# Redesigning a minibinder for a TetR/AcrR family transcriptional regulator

The target is a TetR/AcrR family transcriptional regulator.

Target sequence: MTSGPGHRAAARGAHARLRPGGRSRAGRGSARKRAAILAGALRVFARDGYTCASVSAVAAASGVSTRTVYNHFGDKARLFQRVLQESARKVAEEQVAIIGRHLGELTEAEGGLIAFGRAWAGSATAHPDHFAVVRQISAEACRVPHAALSAWREAGPVRVRREVARRLSGPAGRGLPPLGDPERAALHLLLLVTEPQGSAGALTAEEREELVVAGVRTFLHGYAPAP

Starting binder sequence: MRKLTPEEREEQRRIVRELARRLGFRAASEGGLPELGIEIGEKLVKPEIPDSRYELARVLFDAVDEVEERAEEAFRRR

Predicted complex (target, then binder):
């Protein structure tokens, strides 16, 4: 049976015997290829960095042709932007969940913030390819497309900082010293508990714990009333 | 405010070095300003780093605020 889409109205008189099916197989296949390309590209960019990565390497890693990659994304710069934005969105969703779980209300300031910092450190190890790409951004910042940096910042670190600030303005803030500007306090807290995952894993688990505890204490001392 | 022991001062220096590294990473990755991260990191590790956790925190917060402001300005201009 041939499937001619433009003449279905004329075929309505014959439809009593035939029920055409649902969604286009091409649409599902295209979505699966897009997802495969995004996953393969993340691995290649994590491995090679933006400058050295090639679309042919992405195609190979994704199980598709280079033509298919270009058809979905246009060029390397646009591919990188979409990959980074999607990866940042997924990581940020998990990070926002951690923020909600630990910064919803604080019964004791130091212990509560240390629990947050521990969970925060743990989440970063769950996404090694994403944070490898972020580390490469640091090494190649001048060569990375500006639109990709902007999309990454908005989907990831900016969104995360705003969520921390929002929580510090809510019930969690009642358990803390006066913070003043919650956006600035969020920036300070996150700097003090966030280890850059792409910087090398020279720290032992014990050393990471020590730095989380020290970071939280530094944050709290900095916002305490002056001596 | 009591003076820090030698052990506490060494712990404080280790913390400052790690935080300077994190700040430099943030400046480079978000603002494209690796030289700013180095500049601010060098300020943070100078021998005149304050003796108390309160004073250290305030110096760190000032450095973070400066990096954020300059990185946002540089990013916006790109």
């Amino acid at each position: 049976m041939t499937s001619g889409p433009g003449h279905r109205a004329a075929a309505r008189g014959a439809h009593a015997r035939l029920r055409p099916g649902g969604r286009s197989r091409a649409g599902r296949g295209s979505a699966r290829k897009r997802a495969a390309i995004l996953a393969g590209a993340l691995r290649v960019f994590a491995r090679d960095g933006y400058t050295c990565a090639s679309v042919s390497a992405v195609a190979a890693a994704s199980g598709v042709s280079t033509r298919t990659v270009y058809n979905h994304f246009g060029d390397k710069a646009r591919l990188f932007q979409r990959v980074l934005q999607e990866s940042a969105r997924k990581v940020a969703e998990e990070q926002v969940a951690i923020i909600g779980r630990h910064l919803g209300e604080l019964t004791e300031a130091e212990g509560g913030l240390i629990a947050f910092g521990r969970a925060w450190a743990g989440s970063a190890t769950a996404h090694p390819d994403h944070f490898a790409v972020v580390r490469q951004i640091s090494a190649e910042a001048c060569r990375v497309p500006h639109a990709a940096l902007s999309a990454w910042r908005e989907a990831g670190p900016v969104r995360v900082r705003r969520e921390v600030a929002r929580r510090l303005s809510g019930p969690a803030g009642r358990g803390l010293p006066p913070l003043g500007d919650p956006e600035r306090a969020a920036l300070h807290l996150l700097l003090l508990v966030t280890e850059p995952q792409g910087s090398a894993g020279a720290l032992t688990a014990e050393e990471r714990e020590e730095l989380v505890v020290a970071g939280v204490r530094t944050f709290l001392h900095g916002y305490a009333p002056a001596p | 405010m009591r003076k820090l022991t030698p052990e506490e001062r060494e712990e404080q220096r280790r913390i400052v070095r790690e935080l300077a590294r994190r700040l430099g990473f943030r400046a480079a990755s978000e603002g494209g300003l690796p030289e700013l991260g180095i500049e601010i990191g060098e300020k943070l590790v100078k021998p005149e780093i304050p003796d108390s956790r309160y004073e250290l925190a305030r110096v760190l917060f000032d450095a973070v605020d400066e990096v954020e402001e300059r990185a946002e300005e540089a990013f916006r201009r790109r």

All structures and binding outcomes here are computed predictions, with nothing measured experimentally.

## F25E

Replacing F25 in the binder's first helix with glutamate gives a variant that scores about level with the starting design. The phenylalanine rests against target V134 and S138, whereas glutamate hydrogen-bonds to the target backbone at Q197 and G198. Binder L23 also picks up target L191. These gains may offset the lost ring contacts, and F25 stays.

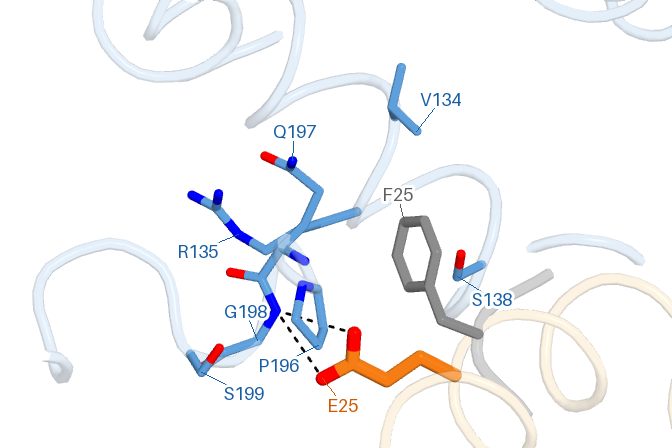
F25E near target V134, S138, Q197 and G198, with the old side chain in gray, the new one in orange and target residues in blue. Dashes in these pictures mark polar contacts in a single prediction; the text goes by what most predictions agree on, which may be fewer bonds.

## F61Y

F61Y, in the third helix, scores far below the starting design and is dropped. The original ring nestles among target H188, F219, G222 and Y223, but the variant cannot be placed reliably on the target. Tyrosine adds only a hydroxyl, which suggests that this largely aromatic pocket lacks either the room or a hydrogen-bonding partner for it.

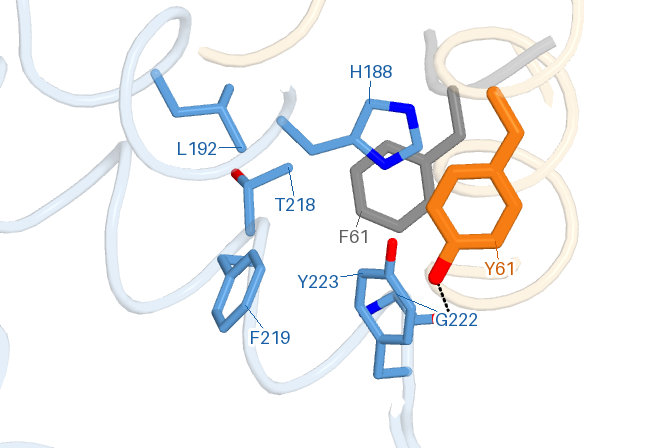
F61Y among target H188, F219, G222 and Y223.

## F61H

Histidine at the same position also makes a far poorer predicted binder than the starting design. Again, no dependable arrangement of the complex emerges. Histidine is smaller than phenylalanine and tyrosine is larger, yet both are more polar, so a preference for a nonpolar ring would explain both results. F61 stays.

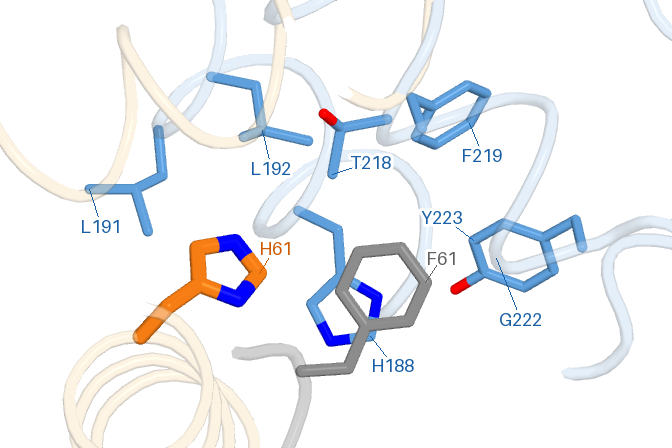
F61H overlaid on the earlier design's pose, with target H188, L192, F219 and Y223.

## R78L

R78L, at the binder's C-terminal tip, scores much like the starting design and is not kept. Arginine only grazes target A141, H146 and L149. Leucine settles against H146, while binder Y54 loses target P227. This end of the binder seems to contribute little either way.

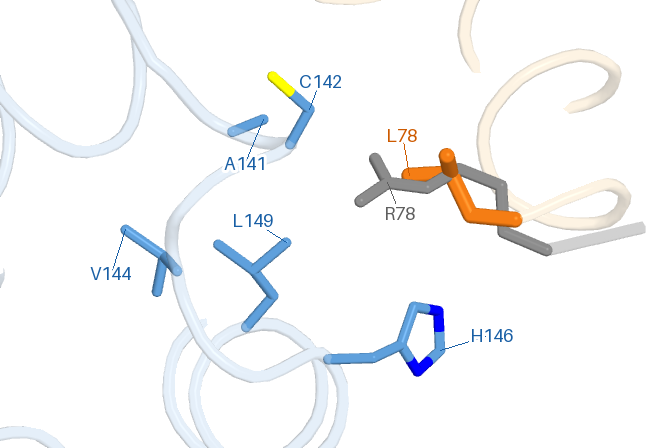
R78L beside target A141, H146 and L149.

## Y54K and F75R

Together, Y54K and F75R in the third helix score above the starting design, making this the best design so far. Y54 lies against target G222, A226 and P227; lysine instead meets H221 and hydrogen-bonds to the A224 backbone, a natural partner for its amino group.

F75 touches target H146, L149, S150 and R153, while arginine keeps only R153, bringing two positive charges close. Binder R58 also loses target G222, and binder E72 loses its salt bridge to R153. The contacts do not readily explain the gain, and neither replacement can be credited alone.

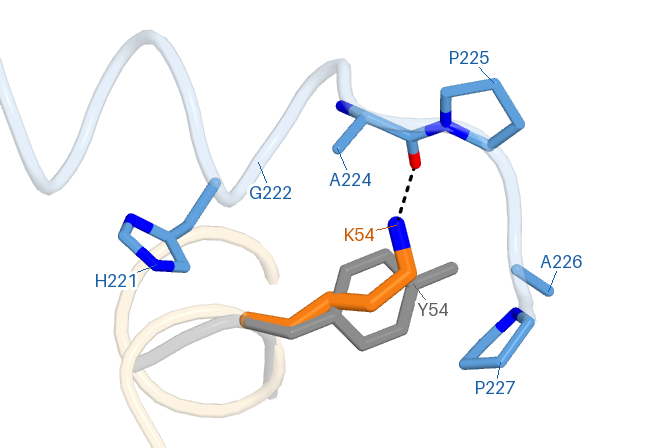
Y54K with target H221, G222, A224, A226 and P227.

## F25E and R53E

Pairing F25E with R53E gives a poorer predicted binder than the best design so far, so neither is kept. Position 25 trades target R135 and P196 for G198. In the third helix, position 53 gains a hydrogen bond to target H221 but loses its contact with R217. Since F25E alone made little difference earlier, suspicion falls on R53E, though the surrounding design has changed too.

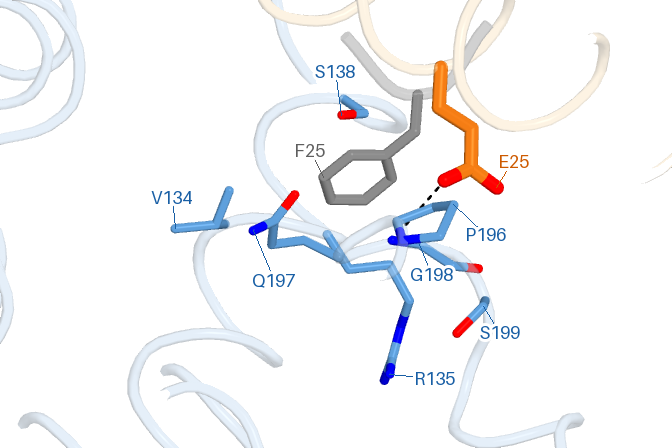
F25E near target R135, P196 and G198.

## L19M

The first-helix replacement L19M yields a better predicted binder and is carried forward. Leucine touches target L192, while methionine reaches both L191 and L192. Its longer, more flexible side chain probably fits this hydrophobic patch more fully. The gain comes despite a lost salt bridge between binder R14 and target E210.

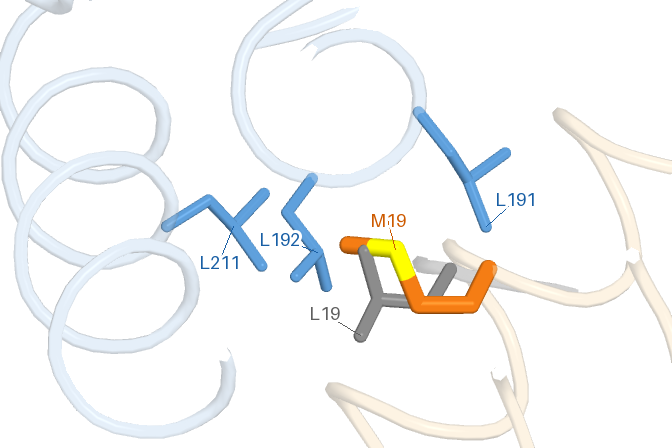
L19M beside target L191, L192 and L211.

## L56R

With L56R in the third helix, the variant scores far below the best design so far and is discarded. Leucine leans on target T218, but arginine finds no lasting partner. The disturbance reaches the first helix, where binder E18 loses target L211, M19 loses target L191, and R22 loses its hydrogen bond to the target's L192 backbone. A long, charged side chain here may shift how the helices sit.

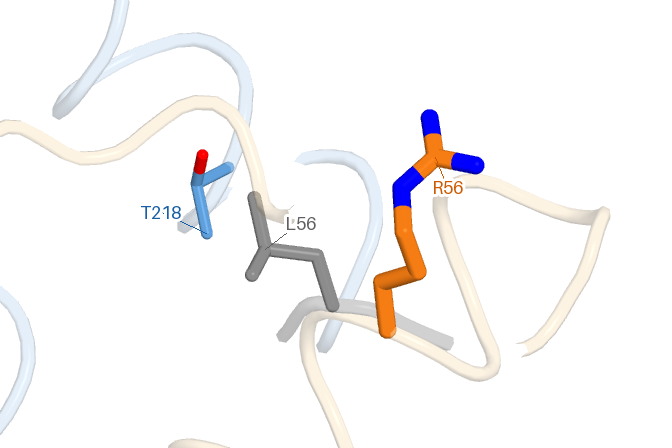
L56R next to target T218.

## F25K and D65Q

The combination of F25K and D65Q is a far poorer predicted binder and is set aside. In the best design so far, F25 covers target V134, R135, S138 and P196, while D65 in the third helix forms a salt bridge with target R184 and a hydrogen bond with H188. The variant has no trustworthy placement. Adding positive charge near R135 and removing negative charge near R184 could both contribute.

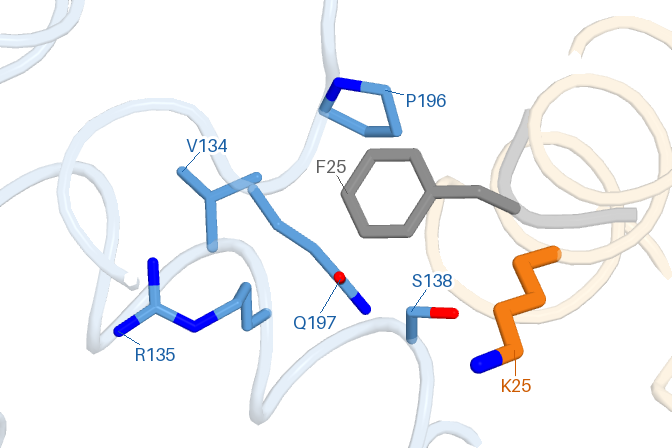
F25K superimposed on the earlier design's pose, with target V134, R135, S138 and P196.

## F25A and E30K

F25A with E30K, both in the first helix, scores far below the best design so far. Alanine merely brushes target P196. E30 lies against target W152 and P157 and forms a salt bridge with R161, none of which lysine retains. Reversing the charge beside target arginines is a plausible cause, but its effect cannot be separated from losing the ring. Both replacements are dropped.

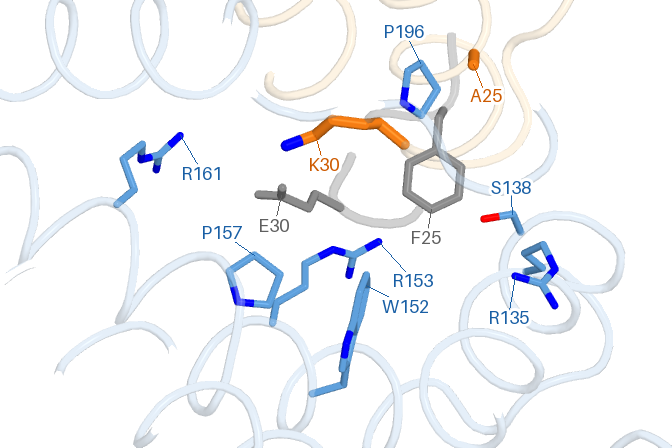
F25A and E30K with target R135, W152, P157, R161 and P196.

## G31Y

G31Y, at the end of the first helix, scores above the best design so far and is adopted. Glycine makes no consistent contact, whereas tyrosine lies against target R153 and hydrogen-bonds to it. An aromatic ring with a hydroxyl suits arginine's flat, polar head.

The neighbors may help as well. Binder E30 gains a salt bridge to R153, and binder R26 gains contact with target L191 and a hydrogen bond to the L187 backbone. Binder R75 no longer rests on R153.

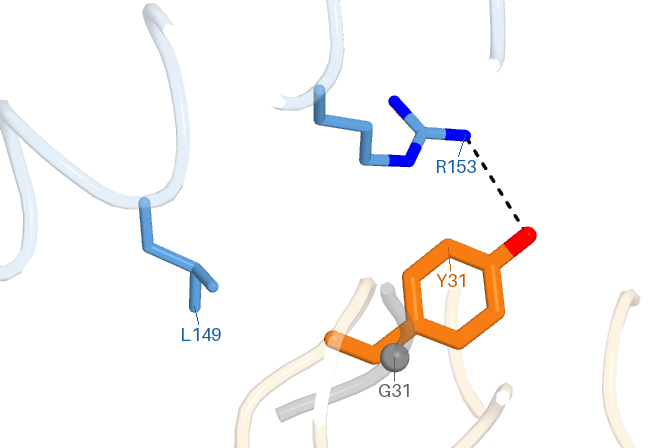
G31Y beside target L149 and R153.

## R26W

R26W, in the first helix, leaves predicted binding essentially unchanged and is not kept. Tryptophan removes a positive charge near target R161 and lies across L187 and L191, but gives up the hydrogen bond to the L187 backbone. Binder R22 and L23 also stop nestling against L191, so the gains and losses may cancel.

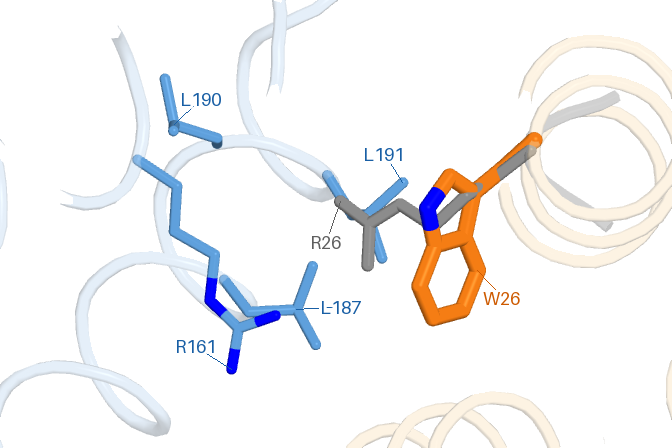
R26W among target R161, L187, L190 and L191.

## F25H and D65N

A variant carrying F25H and D65N scores on a par with the best design so far, which stays in place. Histidine keeps only target P196 from the phenylalanine's contacts. Asparagine loses the salt bridge to target R184 but still touches it and still hydrogen-bonds to H188. Apparently neither the full set of F25 contacts nor the charge at position 65 is essential in this design.

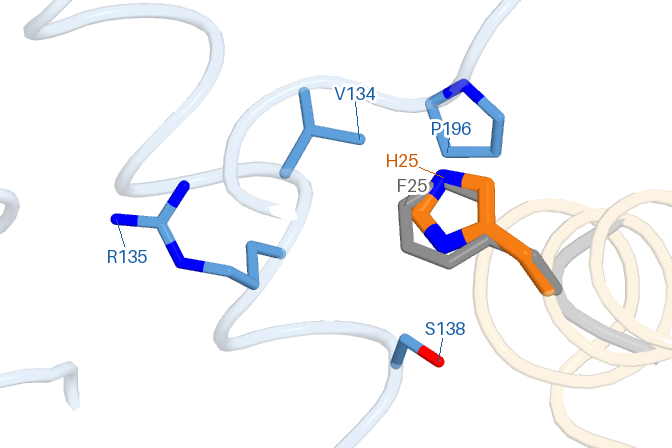
F25H with target V134, R135, S138 and P196.

## L56Q

L56Q is neither a better nor a poorer predicted binder, so leucine stays. Glutamine loses target T218, and binder R53 lets go of target A214 and R217 and its hydrogen bond to T218, while binder K54 and R58 gain contacts with target G222. Because arginine and glutamine both lose T218, the earlier L56R penalty more likely reflects charge or size than that missing contact.

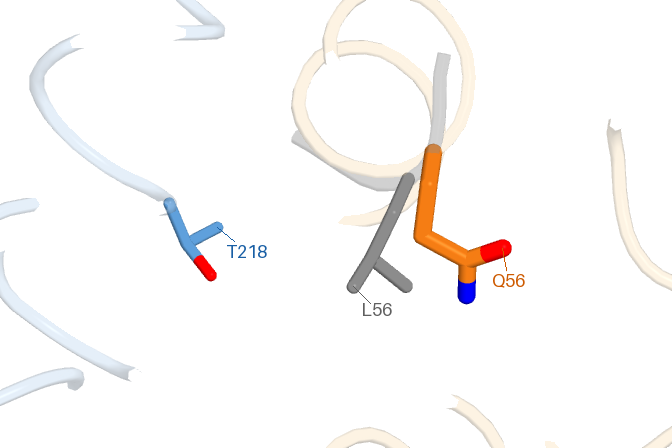
L56Q next to target T218.

## Y31D

Y31D scores far below the best design so far and is rejected. It removes the tyrosine that engages target R153, and the binder's position becomes uncertain. Aspartate might seem a natural partner for arginine, but it is short and sits beside the binder's acidic E30. Since glycine here still allowed a well-defined complex, aspartate probably does harm beyond removing the ring.

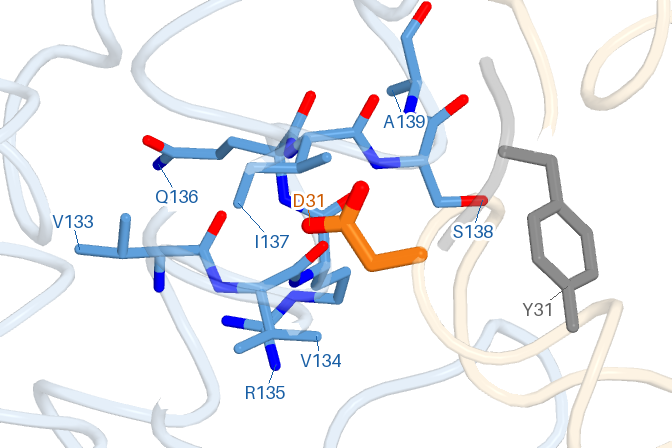
Y31D laid onto the earlier design's pose, with target V133 through A139 drawn.

## S29Q and K54Y

Combining S29Q with K54Y, which restores the original tyrosine, makes a poorer predicted binder. The small first-helix serine fits against target S138 and W152, while glutamine only skims that area. Tyrosine touches target G222 but lacks lysine's hydrogen bonds to the H221 and A224 backbone. Binder F25 and A28 lose contacts too, hinting at crowding around position 29. Either replacement could be responsible, and neither is kept.

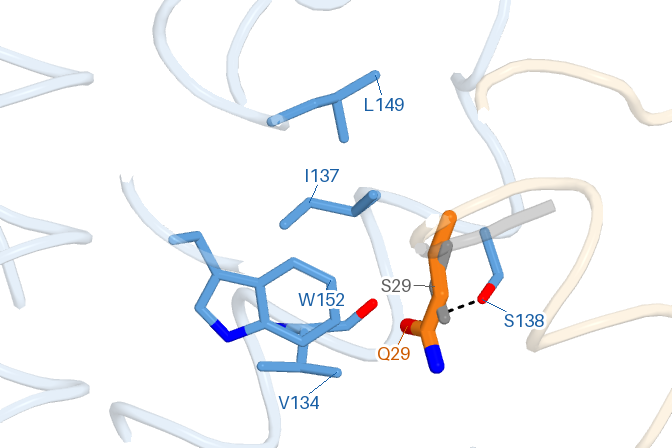
S29Q near target V134, I137, S138, L149 and W152.

## F25L and R53Q

F25L together with R53Q scores far below the best design so far and is discarded. Leucine retains only target P196. Glutamine retains only target H221, giving up arginine's contact with R217 and its hydrogen bonds to T218 and the A214 backbone. Binder E30 also loses its salt bridge to target R153. The tolerance of some other replacements at position 25 points toward R53Q, although no variant isolates it.

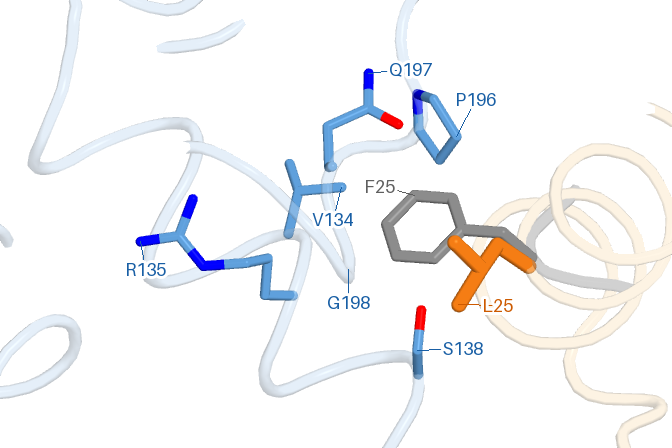
F25L with target V134, R135, S138 and P196.

## E18A

In the first helix, E18A scores about the same as the best design so far and is not adopted. Alanine still touches target L211, suggesting that this contact does not need glutamate's charge. Elsewhere, binder R14 regains its salt bridge to target E210, while binder L23 and F25 lose some contacts.

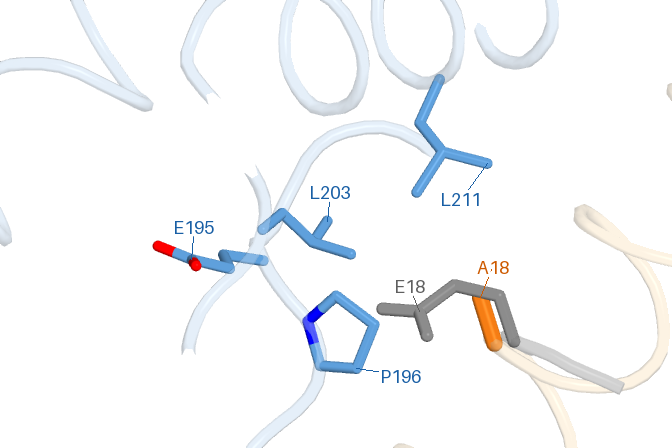
E18A near target E195, P196, L203 and L211.

## The final design: L19M, G31Y, Y54K and F75R

The best design overall carries L19M, G31Y, Y54K and F75R. It is a far better predicted binder than the starting design, and its interface is modelled with confidence.

Final binder sequence: MRKLTPEEREEQRRIVREMARRLGFRAASEYGLPELGIEIGEKLVKPEIPDSRKELARVLFDAVDEVEERAEEARRRR

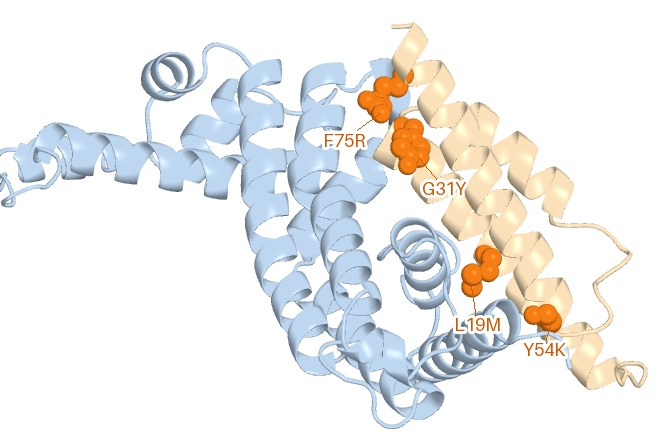
The whole final complex, with the target in pale blue, the binder in pale orange and side chains that differ from the start as orange spheres.

## What this target wants from a binder

The predictions favor a nonpolar center. Binder position 61 suits phenylalanine, enclosed by target H188, L192, F219, G222 and Y223, and position 19 does better with methionine spanning target L191 and L192. Nearby, binder R22 hydrogen-bonds to the target backbone, though no variant tests it.

Around target R153 and R161, the predictions favor tyrosine at binder position 31, with glutamate at 30 supplying salt bridges. Along the target's C-terminal stretch, they favor long hydrogen-bond donors, namely binder R53 and K54. A small serine fits position 29, and aspartate or asparagine at 65 keeps the hydrogen bond to target H188. The evidence for positions 29, 30, 53, 54 and 65 comes only from paired replacements, and binder R75 may simply be a passenger.

The clearest things to avoid are a more polar ring at 61, arginine at 56 and aspartate at 31. Reversing the charge at 30 or replacing R53 also looks risky. Positions 18, 26 and 78 tolerate the replacements tried, and position 25 tolerates some, but none of these improves predicted binding.